# Case Study: A Minibinder Against a Cupin Domain-Containing Protein

The target is a cupin domain-containing protein from Actinomycetota.

Target sequence: MTVDVASVPRPDWSPLPYEGCVGVESRVLVREDDFFLAMLRFQPEGTIHEHPGPSDTIVVCIDGEGMTSVAGETAPIRSGERVLWPKGVPHRLWTEASTMTTLMVERPGRPG

Starting binder sequence: FLYYYNQVESPEDAERALQEVIRFGEETEDPEERELVASMLDVIEMARNGQLAEAQELMEEVVVETEDLRLRYNFFVAYFGAVKEQRRR

The two are predicted to dock like this:
């Protein structure tokens, strides 16, 4: 039995690679074929634009607060809360006056 | 999306993925899959030409239609490879 301790895949914060995303950076903590975990860091007035995604996604707010929408329906999200973004359903995540740090889990599915 | 973006470690990954999308379109007999692949190739071309906002809009329409996991994987790897290359400039 061996304790498996390893470096995270992408430890540095970098901007999101999407047009329409501002004030948001990510880092990657786990990258496996059917499970992906990242952290997101939002400045005040940061936003991930409304878009659908290819997989179910869970976002957990671990510090600060912001707003999320799913299929156009808006709700606040605060530290200790989470939101489910269903596959194919437009969603958005943003901050107003506060900063926010979240975990983000994607379940891409195995190709094949 | 971030999963696929982080699968691209080199331009070779993106090129390999692009060829798999092309091959899928050549091998399928389903007219809907041919049309989907044609849209995918348009998206990738727009991204490679630096039309990132326009490519992203069309990509987001394509994502809701893509159910085959291998096609989806290769499309997004090719697409995000093009995005990554453009953002290096």
């Amino acid at each position: 039995m061996t304790v498996d301790v390893a470096s995270v895949p992408r430890p540095d914060w970098s901007p999101l690679p999407y047009e329409g995303c501002v004030g948001v950076e990510s880092r990657v903590l786990v990258r496996e074929d059917d499970f992906f975990l990242a952290m997101l860091r939002f400045q005040p007035e940061g936003t991930i634009h409304e878009h659908p995604g290819p997989s179910d996604t869970i976002v957990v707010c671990i510090d600060g607060e912001g707003m999320t929408s799913v299929a156009g329906e808006t709700a606040p999200i605060r530290s200790g809360e989470r939101v489910l973004w269903p596959k194919g359903v437009p969603h958005r995540l943003w901050t107003e006056a506060s900063t926010m740090t979240t975990l983000m889990v994607e379940r891409p599915g195995r190709p094949g | 999306f971030l999963y696929y973006y982080n699968q691209v470690e080199s331009p070779e990954d993106a090129e390999r993925a692009l060829q798999e999308v092309i091959r899928f379109g050549e091998e399928t007999e389903d007219p809907e899959e041919r049309e989907l692949v044609a849209s995918m190739l348009d998206v990738i071309e727009m991204a490679r030409n630096g039309q990132l906002a326009e490519a992203q809009e069309l990509m987001e329409e394509v994502v809701v239609e893509t159910e085959d996991l291998r096609l989806r994987y290769n499309f997004f790897v090719a697409y995000f490879g093009a995005v990554k290359e453009q953002r290096r400039r």

Every structure, contact and verdict on binding here is computed; nothing was measured.

## Round 1: Phe1Leu + Leu52Arg

Together, Phe1Leu in the N-terminal loop and Leu52Arg in helix 4 are predicted to be beneficial, and both enter the baseline. Phe1 rests against the target's Tyr18, His51 and Pro54; Leu1 keeps Tyr18 and Pro54, along with the backbone hydrogen bond to Glu106. Leu52 only touches target Glu19, whereas Arg52 also forms a salt bridge with it. Elsewhere, binder Arg87 gives up its own salt bridge to Glu19, and Tyr4 leaves Pro54. A positive side chain plausibly suits acidic Glu19 better than leucine does, but the two edits are not separated.

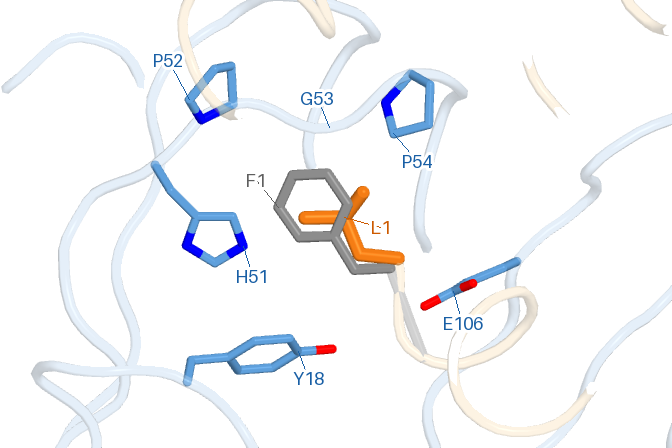
Phe1Leu, with the old side chain in gray, the new one in orange and target residues including Tyr18, His51, Pro54 and Glu106 in blue. Dashes in these pictures mark polar contacts in a single prediction; a bond that most other predictions lack is treated as absent in the text.

## Round 2: Leu2Phe + Gln56Ala + Tyr73Ala + Arg87Leu

This set of four is predicted to be strongly deleterious, so the baseline stands. In it, Leu2 (helix 1) sits among the target's Leu16, Pro17, Phe36 and Met104. Gln56 (helix 4) hydrogen-bonds to His49 and the backbone of Glu19, Tyr73 (helix 5) covers Pro111, and Arg87 (helix 5) hydrogen-bonds to the backbone of Pro17. The edited binder has no reliably predicted placement, so its new contacts cannot be read. Losing polar groups at 56 and 87 and an aromatic ring at 73 may contribute, but no single edit can be blamed.

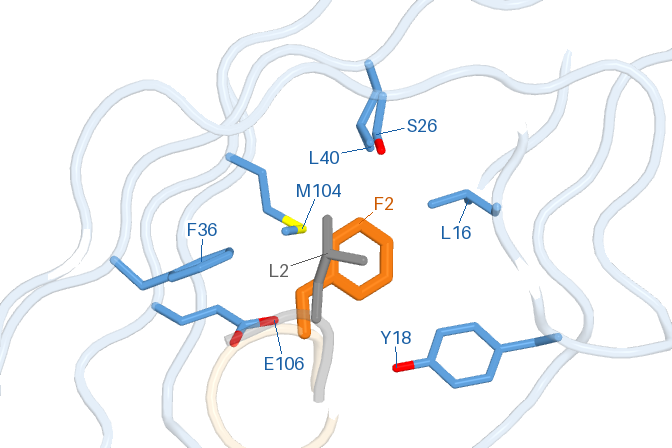
Leu2Phe, shown with target residues including Leu16, Phe36, Met104 and Glu106.

## Round 3: Glu60Tyr

Glu60Tyr, in helix 4, is predicted to be beneficial and joins the baseline. Glu60 hydrogen-bonds to target His49 and lies against His51. Tyr60 keeps that hydrogen bond and spreads over His49, His51 and Pro52. The likely advantage is that tyrosine combines a polar hydroxyl with an aromatic face, which suits a patch of histidines and proline. Two binder neighbors also gain contacts: Asn6 with Val28 and Phe80 with Pro17.

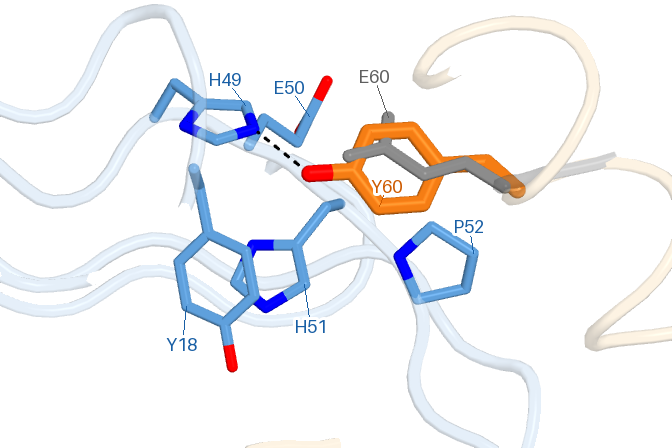
Glu60Tyr, shown with target residues including His49, His51 and Pro52.

## Round 4: Leu1Met

At the N-terminal loop, Leu1Met is predicted to be beneficial, and Met1 is carried forward. The listed contacts do not explain why. Met1, like Leu1, rests against the target's Tyr18 and Pro54 and keeps the backbone hydrogen bond to Glu106. Nearby contacts even thin out, as binder Val63 leaves Pro52 and Gly53 and Asn6 leaves Val28.

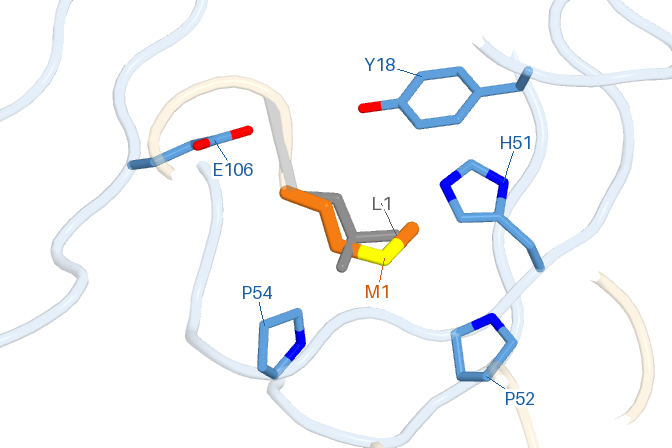
Leu1Met, shown with target residues including Tyr18, Pro54 and Glu106.

## Round 5: Glu67Asp + Leu69Ile + Arg70Glu + Phe76Met

The combination of Glu67Asp, in a loop, with Leu69Ile, Arg70Glu and Phe76Met, all in helix 5, is predicted to be beneficial; all four are kept. Asp67 preserves the salt bridge to target Lys87. Ile69 still meets Gly109 but no longer Arg110. Residue 70 is marginal either way, grazing Pro111 as arginine and Gly112 as glutamate, while Met76 loses Phe76's contact with Pro54. In helix 1, Tyr4 gains Pro108 and Gln7 a hydrogen bond to Arg31, though Tyr3 loses one to Asp33. The edited positions gain no contact of note, so the source of the improvement stays open.

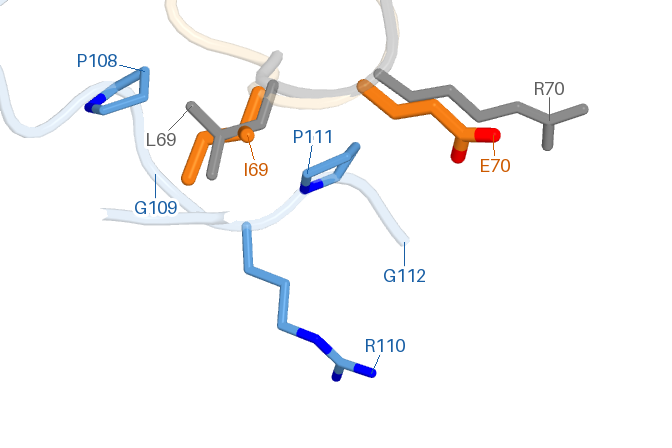
Leu69Ile and Arg70Glu, shown with target residues Pro108 to Gly112.

## Round 6: Tyr4Met + Glu9Asp + Asp67Leu + Glu70Lys

Tyr4Met, Glu9Asp, Asp67Leu and Glu70Lys are together predicted to be strongly deleterious, and the baseline is unchanged. Tyr4 covers target Pro108; Met4 merely grazes Pro54. Glu9 holds a salt bridge with Arg31 that the shorter Asp9 does not make, and Leu67 cannot replace Asp67's salt bridge to Lys87. Residue 70 contributes little before or after. Losing two charge pairs is a plausible cause, though the edits are not tested apart.

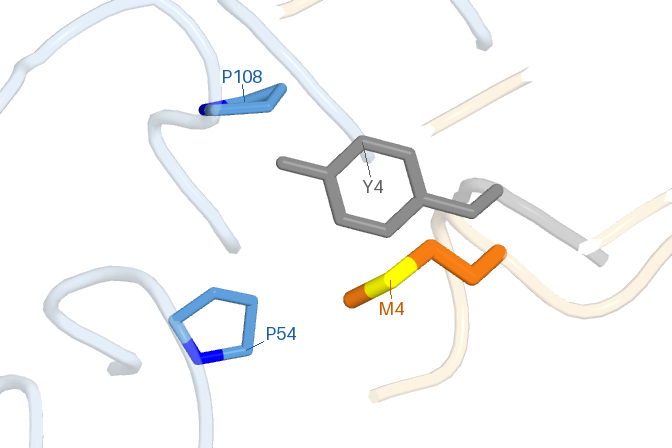
Tyr4Met, shown with target residues Pro54 and Pro108.

## Round 7: Leu2Met

Leu2Met, in helix 1, is predicted to be deleterious and is not adopted. Met2 stays against the target's Leu16, Phe36 and Met104, swaps Pro17 for Tyr18 and Ser26, and retains the backbone hydrogen bonds to Tyr18 and Glu106. Binder Gln56, meanwhile, loses its hydrogen bond to His49. Contact number alone would not foretell this result; perhaps the longer, more flexible methionine fits the pocket less well than leucine.

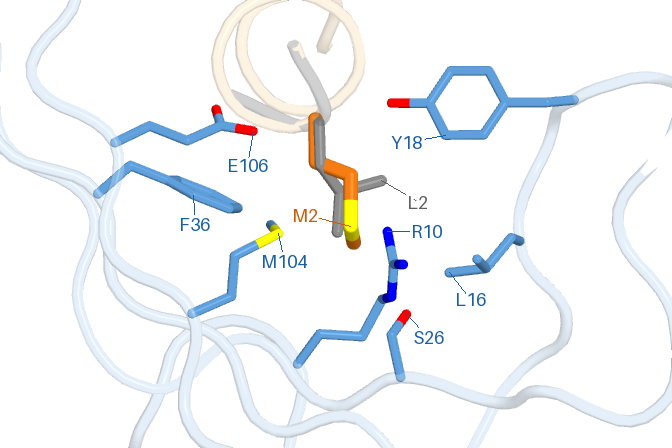
Leu2Met, shown with target residues including Leu16, Ser26, Phe36 and Met104.

## Round 8: Tyr3Phe + Asn6Tyr + Glu9Asp + Arg52Tyr

Tyr3Phe, Asn6Tyr, Glu9Asp and Arg52Tyr, taken as a group, are predicted to be deleterious; the baseline remains. Phe3 keeps target Phe36 and Pro108 but drops Arg31. Tyr6 exchanges a hydrogen bond to Arg10 for one to Ser26 and adds Val28. Asp9 loses the salt bridge to Arg31, and Tyr52 still touches Glu19 without the salt bridge Arg52 makes. The gains at position 6 may not offset two missing charge pairs, but the edits remain entangled.

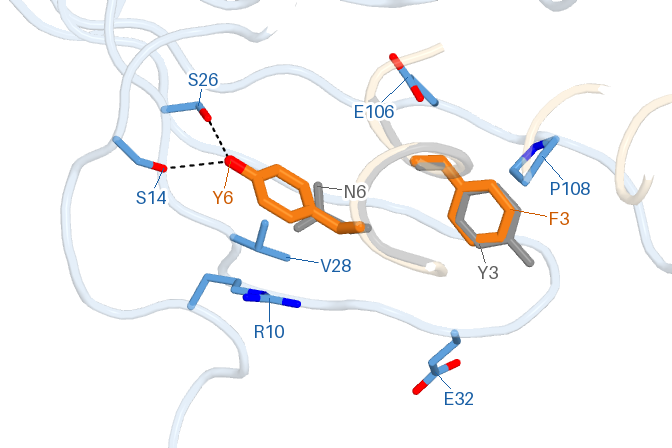
Tyr3Phe and Asn6Tyr, shown with target residues including Arg10, Ser26, Val28 and Pro108.

## Round 9: Met1Lys

Met1Lys is predicted to be strongly deleterious, leaving Met1 in the baseline. The backbone hydrogen bond to target Glu106 survives, but Lys1 no longer rests against Tyr18 and Pro54. A charged side chain is probably a poor substitute for a hydrophobic one on this surface. Binder Tyr3 and Gln7 also lose their contacts with Arg31.

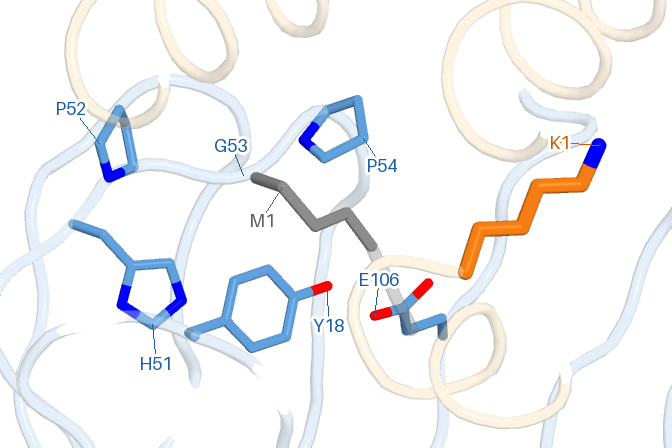
Met1Lys, shown with target residues including Tyr18, Pro54 and Glu106.

## Round 10: Met1Leu + Tyr5Ile

The pair Met1Leu and Tyr5Ile is predicted to be strongly deleterious, and neither is taken up. Leu1 matches Met1's contacts with the target's Tyr18, Pro54 and Glu106, and Ile5, in helix 1, still touches Pro17 as Tyr5 does. Around them, Leu2 leaves Pro17, Tyr3 leaves Arg31 and Tyr4 leaves Pro108. Replacing an aromatic ring beside a proline may matter, but Met1Leu also reverses round 4, so the blame cannot be assigned.

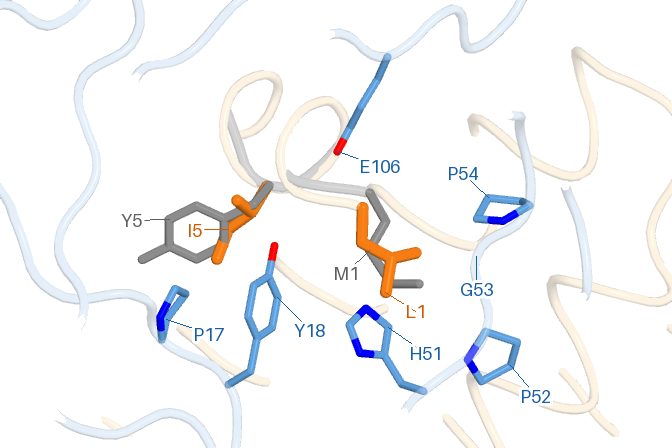
Met1Leu and Tyr5Ile, shown with target residues including Pro17, Tyr18 and Pro54.

## Round 11: Ile69Phe

Ile69Phe, in helix 5, is predicted to be deleterious, so Ile69 stays. Phe69 reaches far more of the target, covering Pro108, Gly109, Arg110 and Pro111 where Ile69 meets only Gly109. Yet binder Tyr4 loses Pro108 and Tyr73 loses Pro111. The bulky ring may simply displace aromatic neighbors from the same prolines. Gln7 also gives up its hydrogen bond to Arg31.

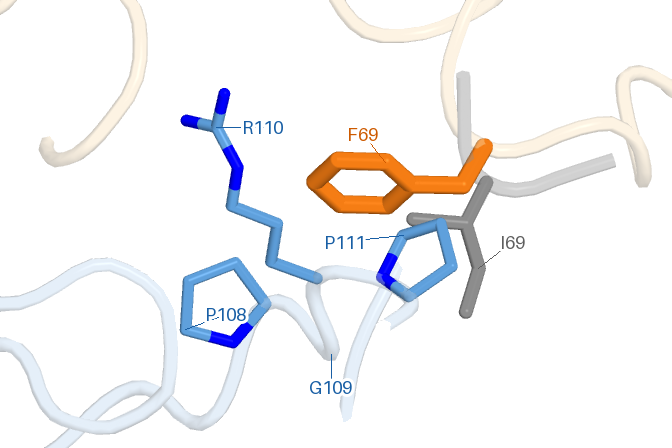
Ile69Phe, shown with target residues Pro108, Gly109, Arg110 and Pro111.

## Round 12: Leu2Phe

Tested alone, Leu2Phe is predicted to be deleterious, and Leu2 remains. Phe2 keeps all of Leu2's contacts with the target, including both backbone hydrogen bonds, and adds Ser26 and Ala38. The only listed loss is binder Tyr3's contact with Arg31. A larger ring may be strained in this enclosed site, but the contacts do not show it.

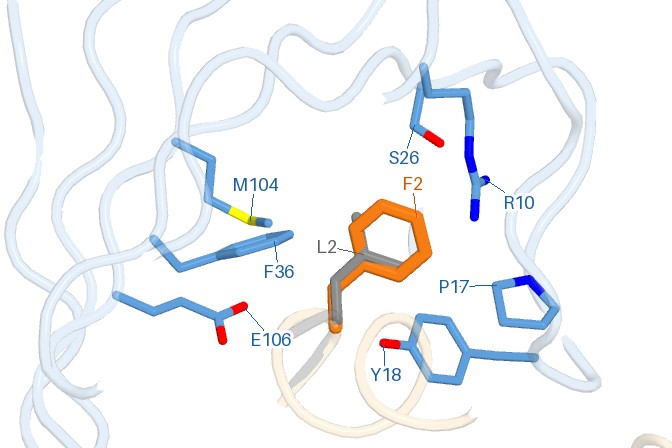
Leu2Phe, shown with target residues including Pro17, Ser26, Phe36 and Met104.

## Round 13: Gln7Asp

Gln7Asp, in helix 1, is predicted to be strongly deleterious, and the baseline keeps Gln7. Asp7 turns a hydrogen bond with target Arg31 into a salt bridge. However, binder Glu9 loses its salt bridge to the same arginine, Asn6 loses its backbone hydrogen bond there, and Tyr4 leaves Pro108. The new charge seems to compete with Glu9 for one partner, so nothing is gained overall.

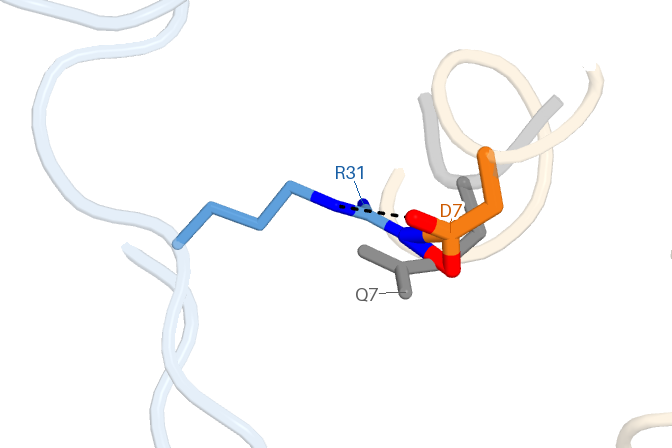
Gln7Asp, shown with target residue Arg31.

## Round 14: Gln56Arg

Gln56Arg, in helix 4, is predicted to be deleterious and is set aside. Arg56 keeps the hydrogen bond to the backbone of target Glu19 but loses the one to His49, together with the contacts against Tyr18 and Glu19. Neutral glutamine appears to serve this mixed polar and aromatic spot better than a longer, charged side chain. Binder Met1, Tyr3 and Tyr4 each lose a contact as well.

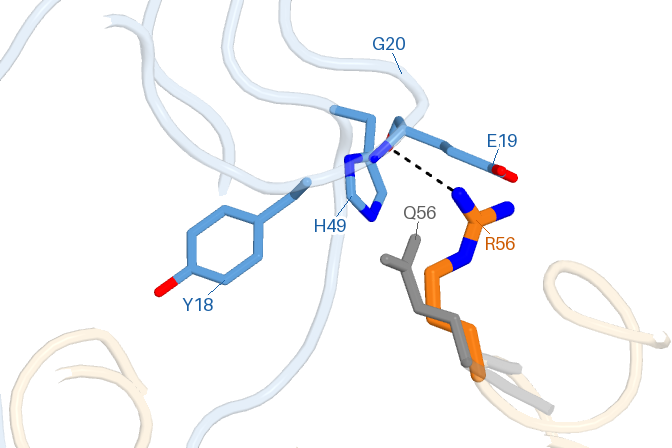
Gln56Arg, shown with target residues including Tyr18, Glu19 and His49.

## Round 15: Asn6Arg + Gln56Lys

Asn6Arg with Gln56Lys is predicted to be strongly deleterious; the baseline holds. Asn6 hydrogen-bonds to target Arg10 and touches Phe36. Arg6 gains a hydrogen bond to Ser14 but loses Phe36 and brings its positive charge close to that of Arg10. Lys56 only skims Glu19 and His49, losing Gln56's hydrogen bonds. Like charges at position 6 are a likely penalty, although the two edits are not separated.

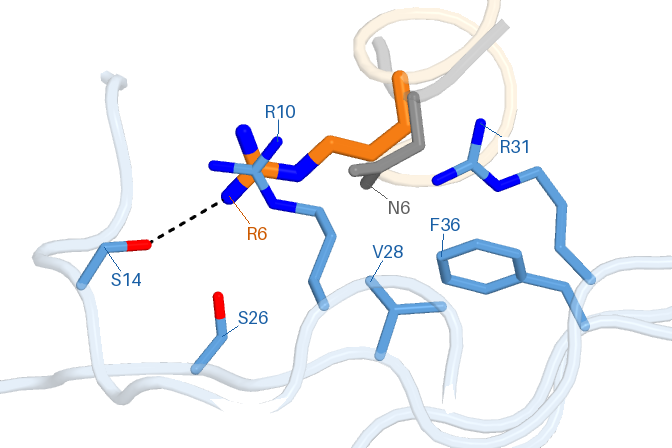
Asn6Arg, shown with target residues including Arg10, Ser14, Arg31 and Phe36.

## Round 16: Met1Phe + Leu2Ile + Arg52Ser + Tyr73His

Met1Phe, Leu2Ile, Arg52Ser and Tyr73His are jointly predicted to be strongly deleterious, and none is retained. Phe1 adds target His51 and Gly53 to Tyr18 and Pro54. Ile2 trades Pro17 for Tyr18, and His73 still touches Pro111. Ser52 stays near Glu19 but, being uncharged, cannot form Arg52's salt bridge. Binder Tyr3 also loses its backbone hydrogen bond to Glu106. The missing charge pair may contribute, but its share is unknown.

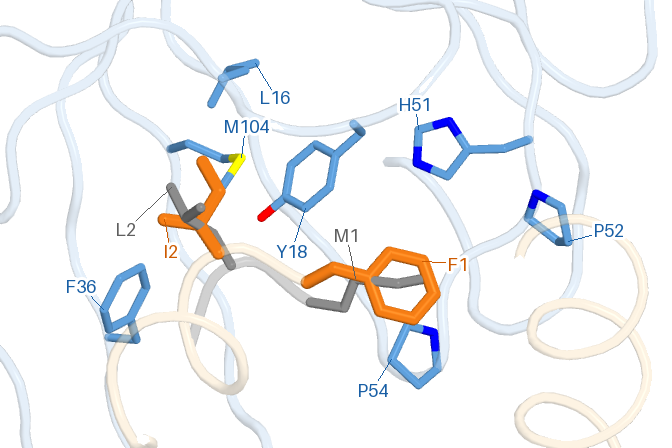
Met1Phe and Leu2Ile, shown with target residues including Leu16, Tyr18, Phe36 and Pro54.

## Round 17: Tyr3Ile + Glu9Trp

Tyr3Ile and Glu9Trp are together predicted to be strongly deleterious, and the baseline is untouched. The whole binder shifts on the target. Tyr3 touches Arg31, Phe36 and Pro108; Ile3 sinks among Leu16, Ser26, Phe36, Leu40 and Met104, while Leu2 leaves Leu16, Pro17 and Phe36. Trp9 makes no lasting contact and cannot replace Glu9's salt bridge to Arg31. Ile3 appears to take over ground that Leu2 holds in the baseline, though either edit could drive the shift.

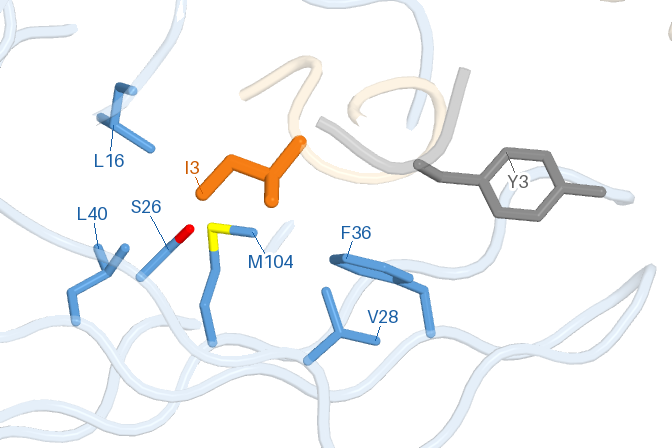
Tyr3Ile, with the old binder laid onto the new pose and target residues including Leu16, Phe36, Leu40 and Met104.

## The Best Design

The best design overall is the baseline set in round 5, predicted to bind far better than the starting design. It carries Phe1Met, Leu52Arg, Glu60Tyr, Glu67Asp, Leu69Ile, Arg70Glu and Phe76Met.

Final binder sequence: MLYYYNQVESPEDAERALQEVIRFGEETEDPEERELVASMLDVIEMARNGQRAEAQELMYEVVVETDDIELRYNFMVAYFGAVKEQRRR

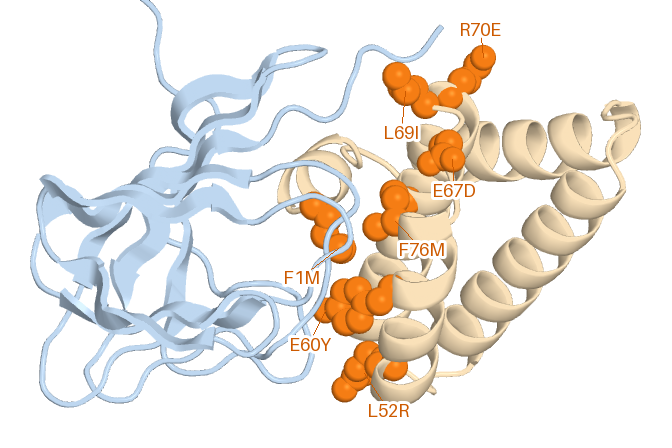
The whole final complex, with the target in pale blue, the binder in pale orange and the side chains that differ from the start as orange spheres.

## What This Target Wants from a Binder

The predictions favor a hydrophobic N-terminus. Position 1 does best with methionine against target Tyr18 and Pro54; leucine is weaker, and lysine is to be avoided. Position 2 favors leucine among Leu16, Pro17, Phe36 and Met104, since methionine and phenylalanine each fare worse alone despite ample contacts.

Near target Arg31, the favored arrangement is neutral Gln7 beside acidic Glu9; an aspartate at 7 disturbs it. Keeping Tyr3, Tyr4, Tyr5 and Asn6 is the safer choice, but their replacements were tried only in combinations.

In helix 4, Tyr60 suits the His49, His51 and Pro52 patch, and Gln56 is preferred to arginine. Arg52 pairs sensibly with Glu19, though no round isolates it. The same doubt covers Asp67 opposite Lys87 and Tyr73 on Pro111. At position 69, isoleucine is favored over phenylalanine, which crowds the proline-rich edge.

The broader lesson is to match charge and size locally without disturbing neighbors: here, extra contacts often accompany a worse prediction.